Target, an Hpt domain-containing protein from Sinomonas: MTGVLPIIELGRLEALARDLDSWDDVLDFAGKFLQLLPARLGAITAALQKDDQEAAHIALVSLAASSGAVGALQLEHDARLADQEVRAGRMGEARGWSPGLRDDAVKLKAALEALLRPF

Starting antibody Fv: VH: QVQLVQSGGEVKKPGASVKVSCKASGYTFTSLIISWVRQAPGQGLEWMGWIIDGLRIKKYAQKVQGRVSMTIDTHTSTANMELRSLRSDDTAVYYCAKVEYYSDPDGLQFAIDVWGQGTTVTVSS VL: DVVMTQSPLSLPVTLGQPASISCRSSQSLVDSNGNTSLSWFQQRPGQSPRRLIYKASNRASGVPDRFSGSGSGTDFTLKISRVEAEDVGVYYCMQSLGFLFTFGGGTKVEIK

Predicted starting complex, target first:
């Protein structure tokens, strides 16, 4: 699925900075988000392959929420669409989202690391 | 339409500091991103750095790292660039420029879209 | 550090004829998604620069369609299909890969 949403929306990172009142904490949150992202995607793929609707739902909602917090609007949106398929019991359609979620994650990692790198 | 209006020209001695101001108007409530670029007489453009106020992100060119400070006062929509320990080869026209970002599903890019009128800084003994 | 090299340094052109300016980077400006972090600017005599092209080939608002950008990887070209008197000035490419900006050395376009 190709969307038209931002890979990163800077306003969300601004909001996170205000909420945490610490730039070091923003960097830590974003760094941990990126560090955990492969494992989160793996858990989603595994749950979808096993037709484990509850595990897939939990993993997708968690990914969507974390993505929204760092401003990853395209990833958040796609995770929520995949979750709609899971909640509807359409697990085959939900599995179809795994490649797009991985592609979103690759693009997000590249953009976010470049933005936050000091030099 | 975004407009950037800079402070007036300055003459400084070596070892002094200079502060160039840049007032932005006509932009929406998104974060203001300002880049500073200088141009020595008869020379090309040299990037100095940029700042995103709301994210506390600043990136400085290696050549001026340690001598430059950039800030944005969001209440006045004014960006400031201070260059310390001035040398004669710091003589240049200093431009502020608004940085626009493009974020689509494929990536994030930063680029300069609107330039200020320039501020001439002359460093001479 | 990315080095940007422009050629030629000076480009005398005949009114109404095409002009072509080259910009080369020391490393690929294409990100993992295929986006190219290259802009072109025009600086008329005595004026501030203005943006012409972003993302290698996208014309900025208000820029005449006689200006076009092309290229990928490390080699980029700005073309003026039919040069007009108002096109006199110095043209700069700029890379913004990794959000650190580097300008090329400039190409002075003048009418012969």

The site combined a loop near the target's N-terminus (V4 to I8), a helical surface including L10, L13, E14 and W23, and the C-terminal stretch from K107 onward. Residues marked H: or L: belong to the antibody's heavy or light chain, numbered sequentially along each, and unprefixed residues belong to the target. All structures and binding effects here were predicted from computer models, not measured.

In the starting design, CDR-H3 ran along the N-terminal loop, where H:S103 and H:D104 made backbone hydrogen bonds, while H:D106 formed a salt bridge with K107. CDR-H2 covered L13, E14 and W23, and side chains from both antibody chains gathered around L115. A script chose the mutations, applying each set to the best design so far.

## Design 1: H:107 and H:110

Two CDR-H3 mutations, G to Q at position H:107 and F to I at position H:110, came out far behind the start in the prediction. H:G107 had only grazed I7, while the H:F110 ring had rested against L115. The variant could not be placed reliably on the target, so its contacts were unknown. Glutamine may have restricted a loop that relied on glycine's flexibility, or isoleucine may have been a poor substitute for a broad, flat ring.

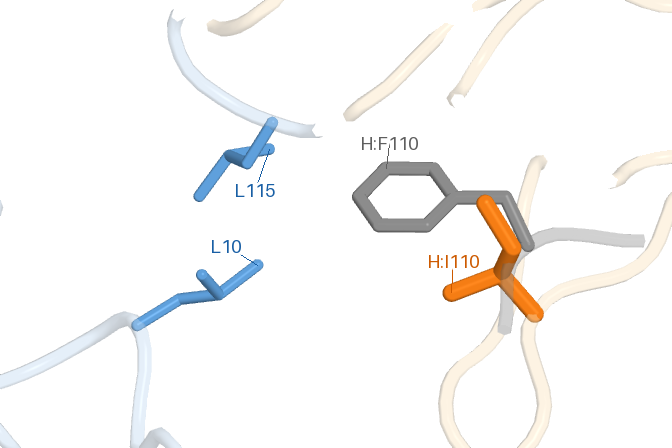
F to I at position H:110 near target L10 and L115, laid onto the earlier pose, with the old side chain gray, the new one orange and target residues blue. In every panel, a dashed line is a polar contact in that particular model; the description keeps to bonds found in a majority of the models.

## Design 2: H:108 and H:110

Combining L to H at position H:108 with F to G at position H:110 was predicted to impair binding severely. Both original side chains had leaned on L115, and no dependable binding arrangement emerged without them. Histidine is more polar than leucine and glycine has no side chain, so the pair probably stripped hydrophobic cover from L115. Their separate effects could not be told apart.

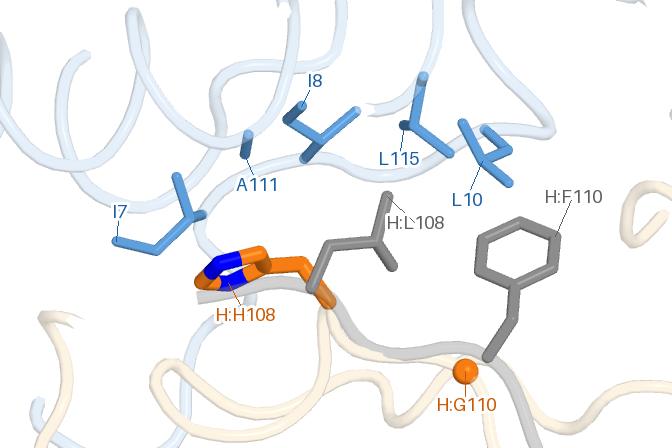
L to H at position H:108 and F to G at position H:110, with target I7, I8, L10, A111 and L115.

## Design 3: H:103

The calculation strongly disfavored S to L at position H:103. The serine had sat against P6 and hydrogen-bonded to the backbone of I7 and I8, whereas the leucine variant had no trustworthy pose. A small hydroxyl can approach a backbone closely and satisfy its polar groups. Leucine offers no such partner and needs more room, which likely made it unsuitable despite the hydrophobic neighbors.

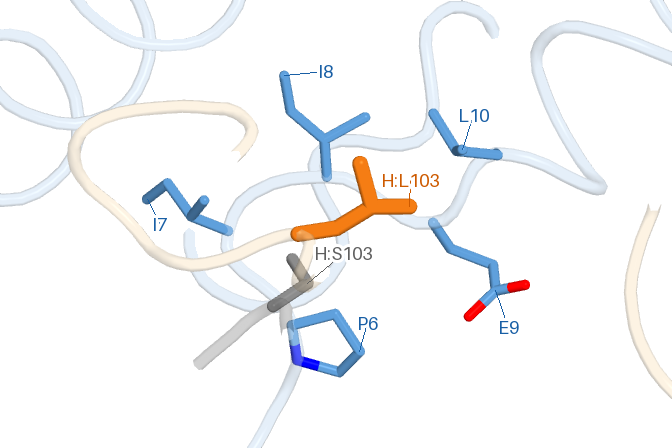
S to L at position H:103, laid onto the earlier pose beside target P6, I7, I8, E9 and L10.

## Design 4: H:108

On its own, L to G at position H:108 was expected to reduce affinity sharply. The leucine had contacted L115, and without it the model could not settle on a credible complex. Removing the side chain probably left a hydrophobic gap and loosened the loop. This suggested that losing H:L108 could also have been enough to explain design 2.

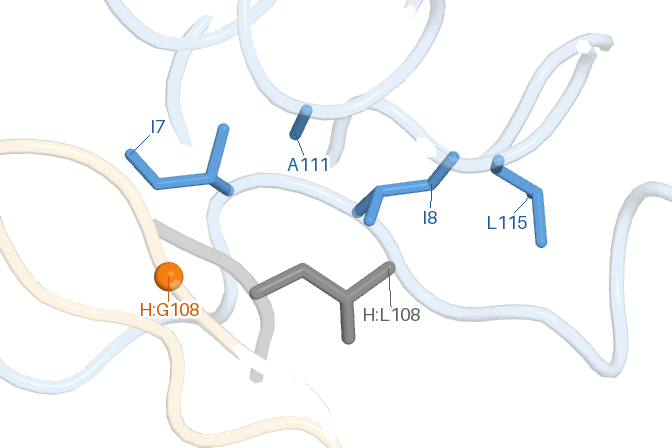
L to G at position H:108, with target I7, I8, A111 and L115.

## Design 5: L:32 and L:100

S to T at position L:32, together with L to R at position L:100, was predicted to improve binding. L:S32 had brushed A110, and the threonine made no persistent contact. At L:100, leucine and arginine alike only skimmed F119. Elsewhere, H:K59 gained a hydrogen bond to the A114 backbone. The mutated residues' own contacts did not explain the gain, which may have been indirect. Both mutations were carried forward in the new best design so far.

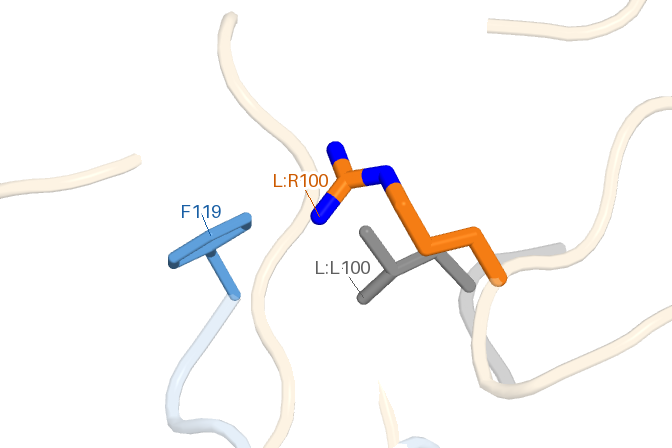
L to R at position L:100, beside target F119.

## Design 6: H:53

D to V at position H:53, in CDR-H2, came out far ahead in the prediction. Neither residue kept up any contact with the target, but the surroundings rearranged. H:T30 gained a hydrogen bond to R18, H:I52 reached L115, and H:L55 reached L27. Meanwhile H:S31 lost its bond to E14, and H:L55 and H:I57 left W23.

Replacing a charged side chain with a small hydrophobic one plausibly reseated the loop against the target's helices. A residue can thus matter by positioning its neighbors. H:V53 became part of the best design so far.

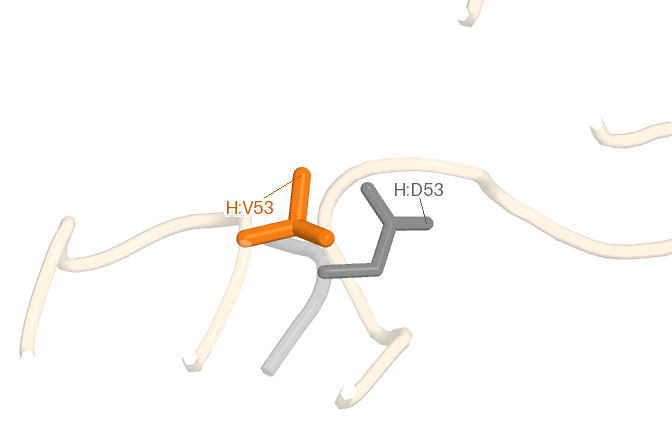
D to V at position H:53, with no target residue near enough to be drawn.

## Design 7: H:56 and H:108

Pairing R to S at position H:56 with L to M at position H:108 was expected to hurt considerably. The arginine had lain against W23, and serine lost that contact. H:L108 by then touched I8, and methionine extended this to A111 and L115. H:I57 returned to W23 and H:Y101 bonded to the I8 backbone, but the contacts that design 6 had gained with R18, L115 and L27 disappeared.

Arginine's long chain and flat charged end suit a tryptophan ring, so its loss was a plausible cause, although methionine could not be cleared. Both mutations were dropped.

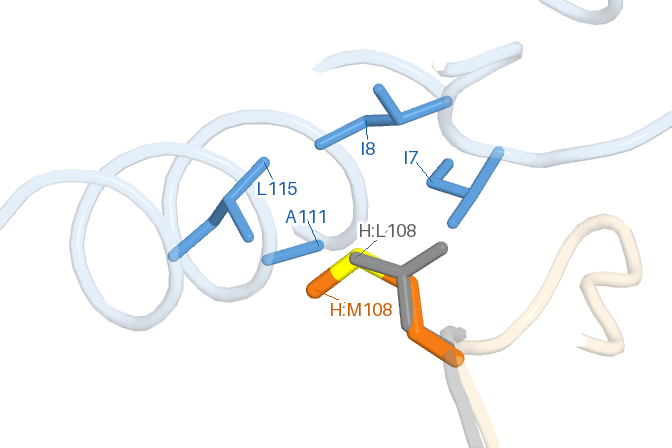
L to M at position H:108, with target I7, I8, A111 and L115.

## Design 8: H:57 and H:110

I to P at position H:57 and F to W at position H:110 were together heavily disfavored by the calculation. H:I57 had nestled among L27, L115 and L116, and H:F110 had met L115. The variant's placement was too uncertain to interpret. Proline could have distorted CDR-H2, and tryptophan could have been too large for the space that phenylalanine filled.

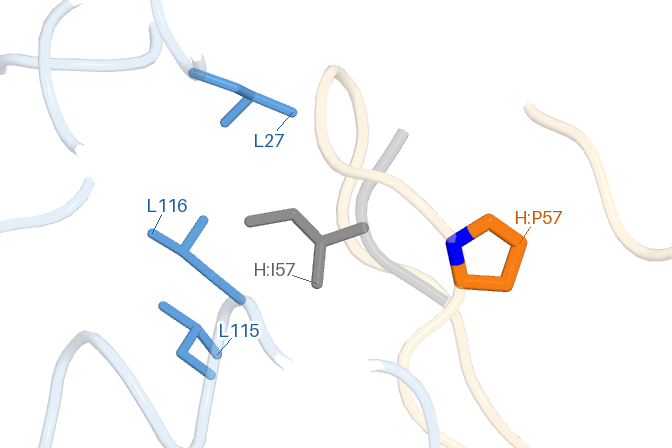
I to P at position H:57, laid onto the earlier pose near target L27, L115 and L116.

## Design 9: H:101 and L:99

Y to E at position H:101 with F to Y at position L:99 was expected to enhance affinity. L:Y99 kept phenylalanine's contacts with A114 and L115 and added a hydrogen bond to the A111 backbone, a natural use for a hydroxyl on an already fitted ring. H:Y101 had covered L10 and hydrogen-bonded to E9 and the L10 backbone. Glutamate gave up these interactions and put a negative charge near E14, normally a liability.

However, H:L108 and H:F110 now reached L10, and H:W50 met L115. The new bond and this repacking may have outweighed the repulsion, though neither mutation was tested alone. The pair gave the new best design so far.

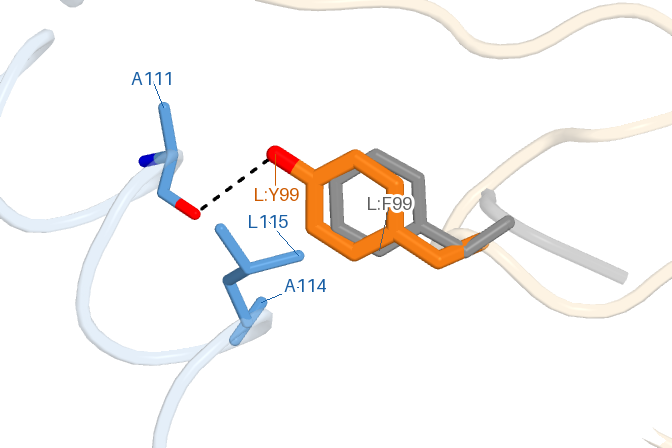
F to Y at position L:99, with target A111, A114 and L115.

## Design 10: H:55

With L to I at position H:55, the prediction put the design far behind the best design so far. Isoleucine still touched L13 and E14 but lost L27, and both H:T30 and H:S31 lost their hydrogen bonds to R18. The two side chains are the same size, but isoleucine branches closer to the backbone. Shape, beyond hydrophobicity alone, apparently governed how this loop and its neighbor sat.

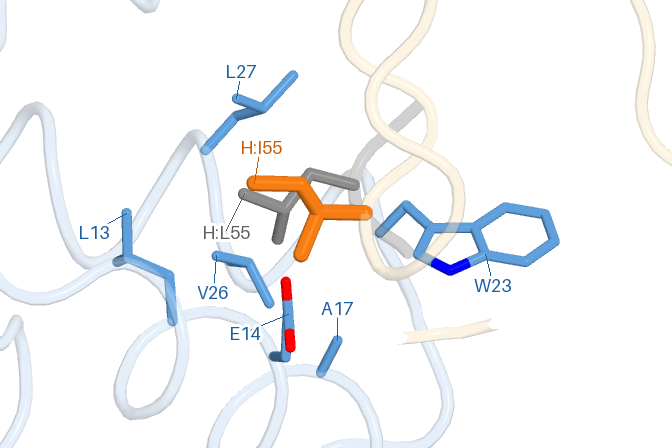
L to I at position H:55, with target L13, E14, A17, W23, V26 and L27.

## Design 11: H:30 and H:57

A large loss of affinity was predicted for T to I at position H:30 plus I to S at position H:57. H:T30 had both touched and hydrogen-bonded to R18, while H:I57 had contacted L27. No convincing pose was found for the variant. One mutation removed a hydroxyl from a polar partner and the other put a hydroxyl by a hydrophobic one, so either mismatch could have been responsible.

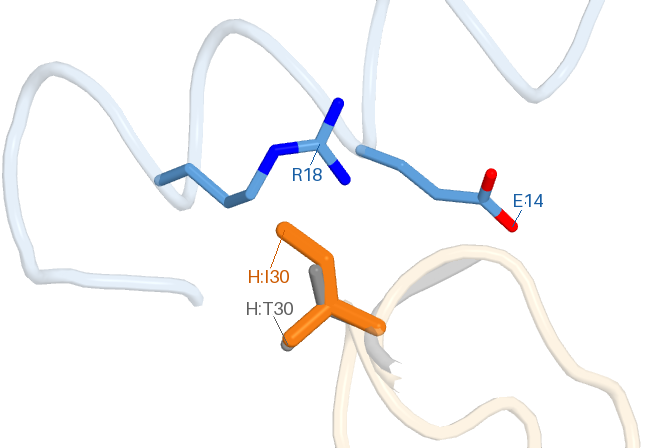
T to I at position H:30, laid onto the earlier pose near target E14 and R18.

## Design 12: H:106 and L:99

D to S at position H:106 and Y to R at position L:99 were jointly predicted to impair binding greatly. Serine lost the K107 salt bridge and merely grazed I7. Arginine lost the bond to A111 and only skimmed A114, L115 and F119. H:W50 and H:K59 also let go of L115, and although H:I52 gained L10, H:E101 came near another negative charge, E9. A flexible, charged side chain probably served this hydrophobic patch poorly, but the pair left the salt bridge's share unresolved.

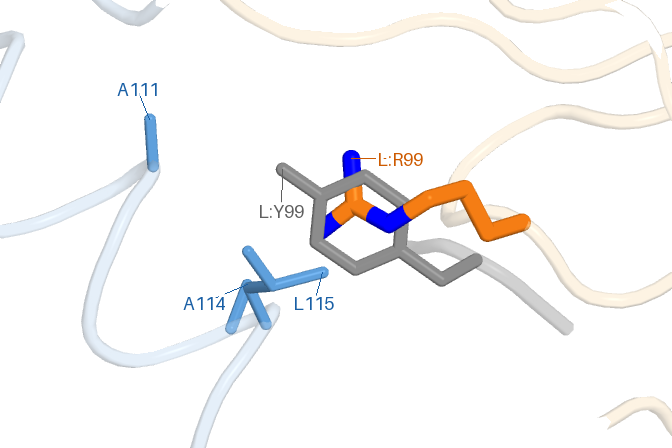
Y to R at position L:99, with target A111, A114 and L115.

## Design 13: H:107

G to D at position H:107 fell far behind in the calculation. Glycine had lightly touched I7, and aspartate found no lasting partner. The antibody shifted on the target, H:T30 no longer rested against R18, and H:K59 no longer rested against L115. Taken with design 1, this suggested that the loop needed glycine's compactness or backbone freedom.

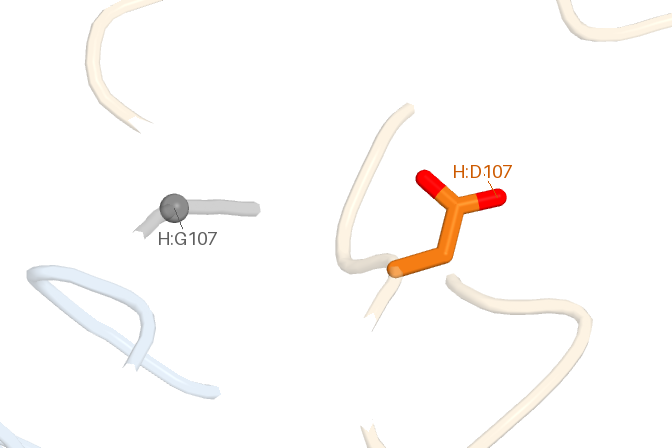
G to D at position H:107, with the old binder laid onto the new pose and no target residue close enough to show.

## Design 14: H:55 and H:57

The combination of L to V at position H:55 and I to L at position H:57 was expected to hurt badly. H:L57 kept L27 and added L115. H:V55 kept L13 and E14 but lost L27, and the R18 contacts of H:T30 and H:S31 vanished. These losses mirrored design 10. Since valine also branches next to the backbone, H:55 was the likelier source of trouble.

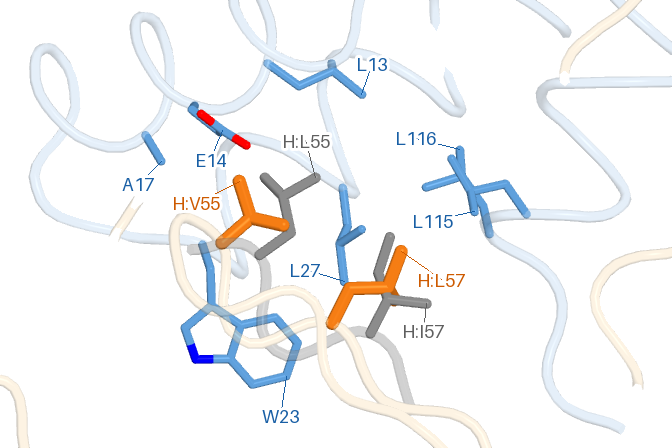
L to V at position H:55 and I to L at position H:57, with target L13, E14, A17, W23, L27, L115 and L116.

## Design 15: H:106

Alone, D to S at position H:106 was predicted to leave binding essentially unchanged. The salt bridge to K107 gave way to a faint touch. Charge pairs often contribute little when water can solvate both partners nearly as well, which may have applied here. The result pointed to L:R99 as the main problem in design 12. The best design so far kept its aspartate.

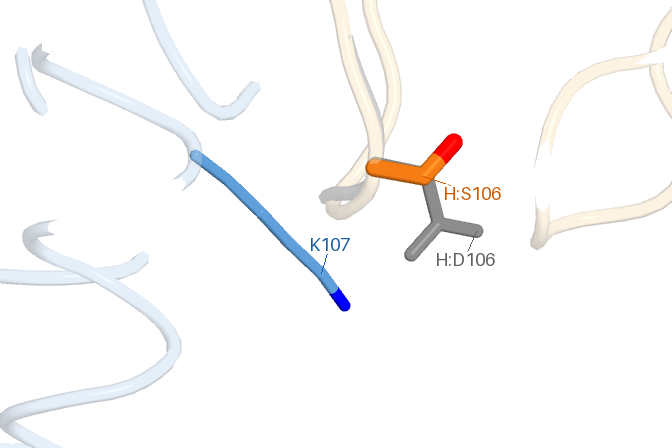
D to S at position H:106, beside target K107.

## Design 16: H:55 and H:56

L to Y at position H:55 alongside R to K at position H:56 was strongly disfavored by the calculation. Leucine had fitted against L13, E14 and L27, and arginine against W23, but the variant could not be positioned with any certainty. Tyrosine may have overfilled leucine's space, while lysine retained the charge without arginine's flat end. Neither explanation was isolated.

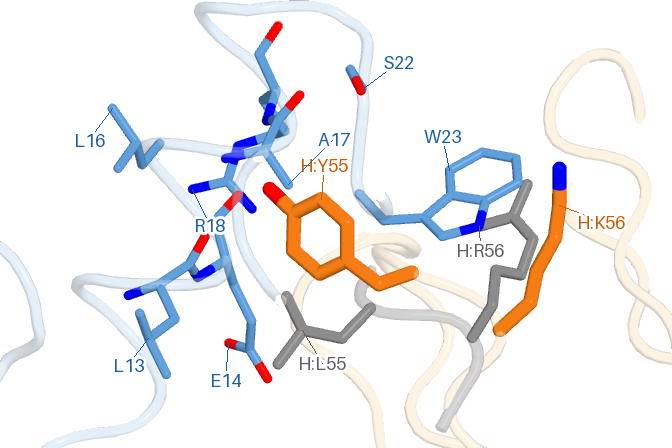
L to Y at position H:55 and R to K at position H:56, laid onto the earlier pose with target L13, E14, L16, A17, R18, S22 and W23.

## The resulting antibody

Design 9 was the best overall: VH: QVQLVQSGGEVKKPGASVKVSCKASGYTFTSLIISWVRQAPGQGLEWMGWIIVGLRIKKYAQKVQGRVSMTIDTHTSTANMELRSLRSDDTAVYYCAKVEEYSDPDGLQFAIDVWGQGTTVTVSS VL: DVVMTQSPLSLPVTLGQPASISCRSSQSLVDTNGNTSLSWFQQRPGQSPRRLIYKASNRASGVPDRFSGSGSGTDFTLKISRVEAEDVGVYYCMQSLGYRFTFGGGTKVEIK

It carried D to V at position H:53, Y to E at position H:101, S to T at position L:32, F to Y at position L:99 and L to R at position L:100. Its interface was modelled with confidence, and it was predicted to bind far better than the start.

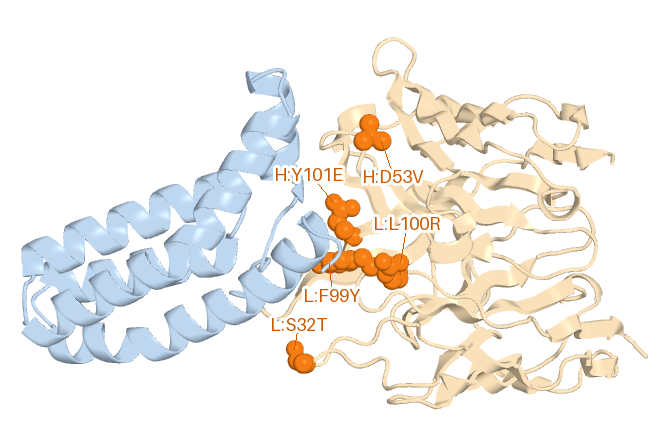
The whole final complex, with the target pale blue, the antibody pale orange and side chains that differ from the start as orange spheres.

## What the target wanted

The predictions favored hydrophobic cover around L10 and L115, supplied by H:L108, H:F110 and H:W50, with L:Y99 adding a ring and a backbone hydrogen bond. Across the helices, they favored leucine specifically at H:55, supported by H:I57 against L27 and H:R56 against W23, with valine over aspartate at H:53. The evidence for H:56, H:57 and H:110 came only from paired mutations.

The favored polar contacts were small hydroxyl side chains at H:30 and H:31 for R18, serine at H:103 for the N-terminal backbone, and H:K59 for the C-terminal backbone. The K107 salt bridge appeared dispensable, and H:E101 was tolerated near E14 without being shown to help.

The calculations argued against bulk at H:103, replacing glycine at H:107, removing the side chain at H:108, branching next to the backbone at H:55, and trading the ring at L:99 for arginine.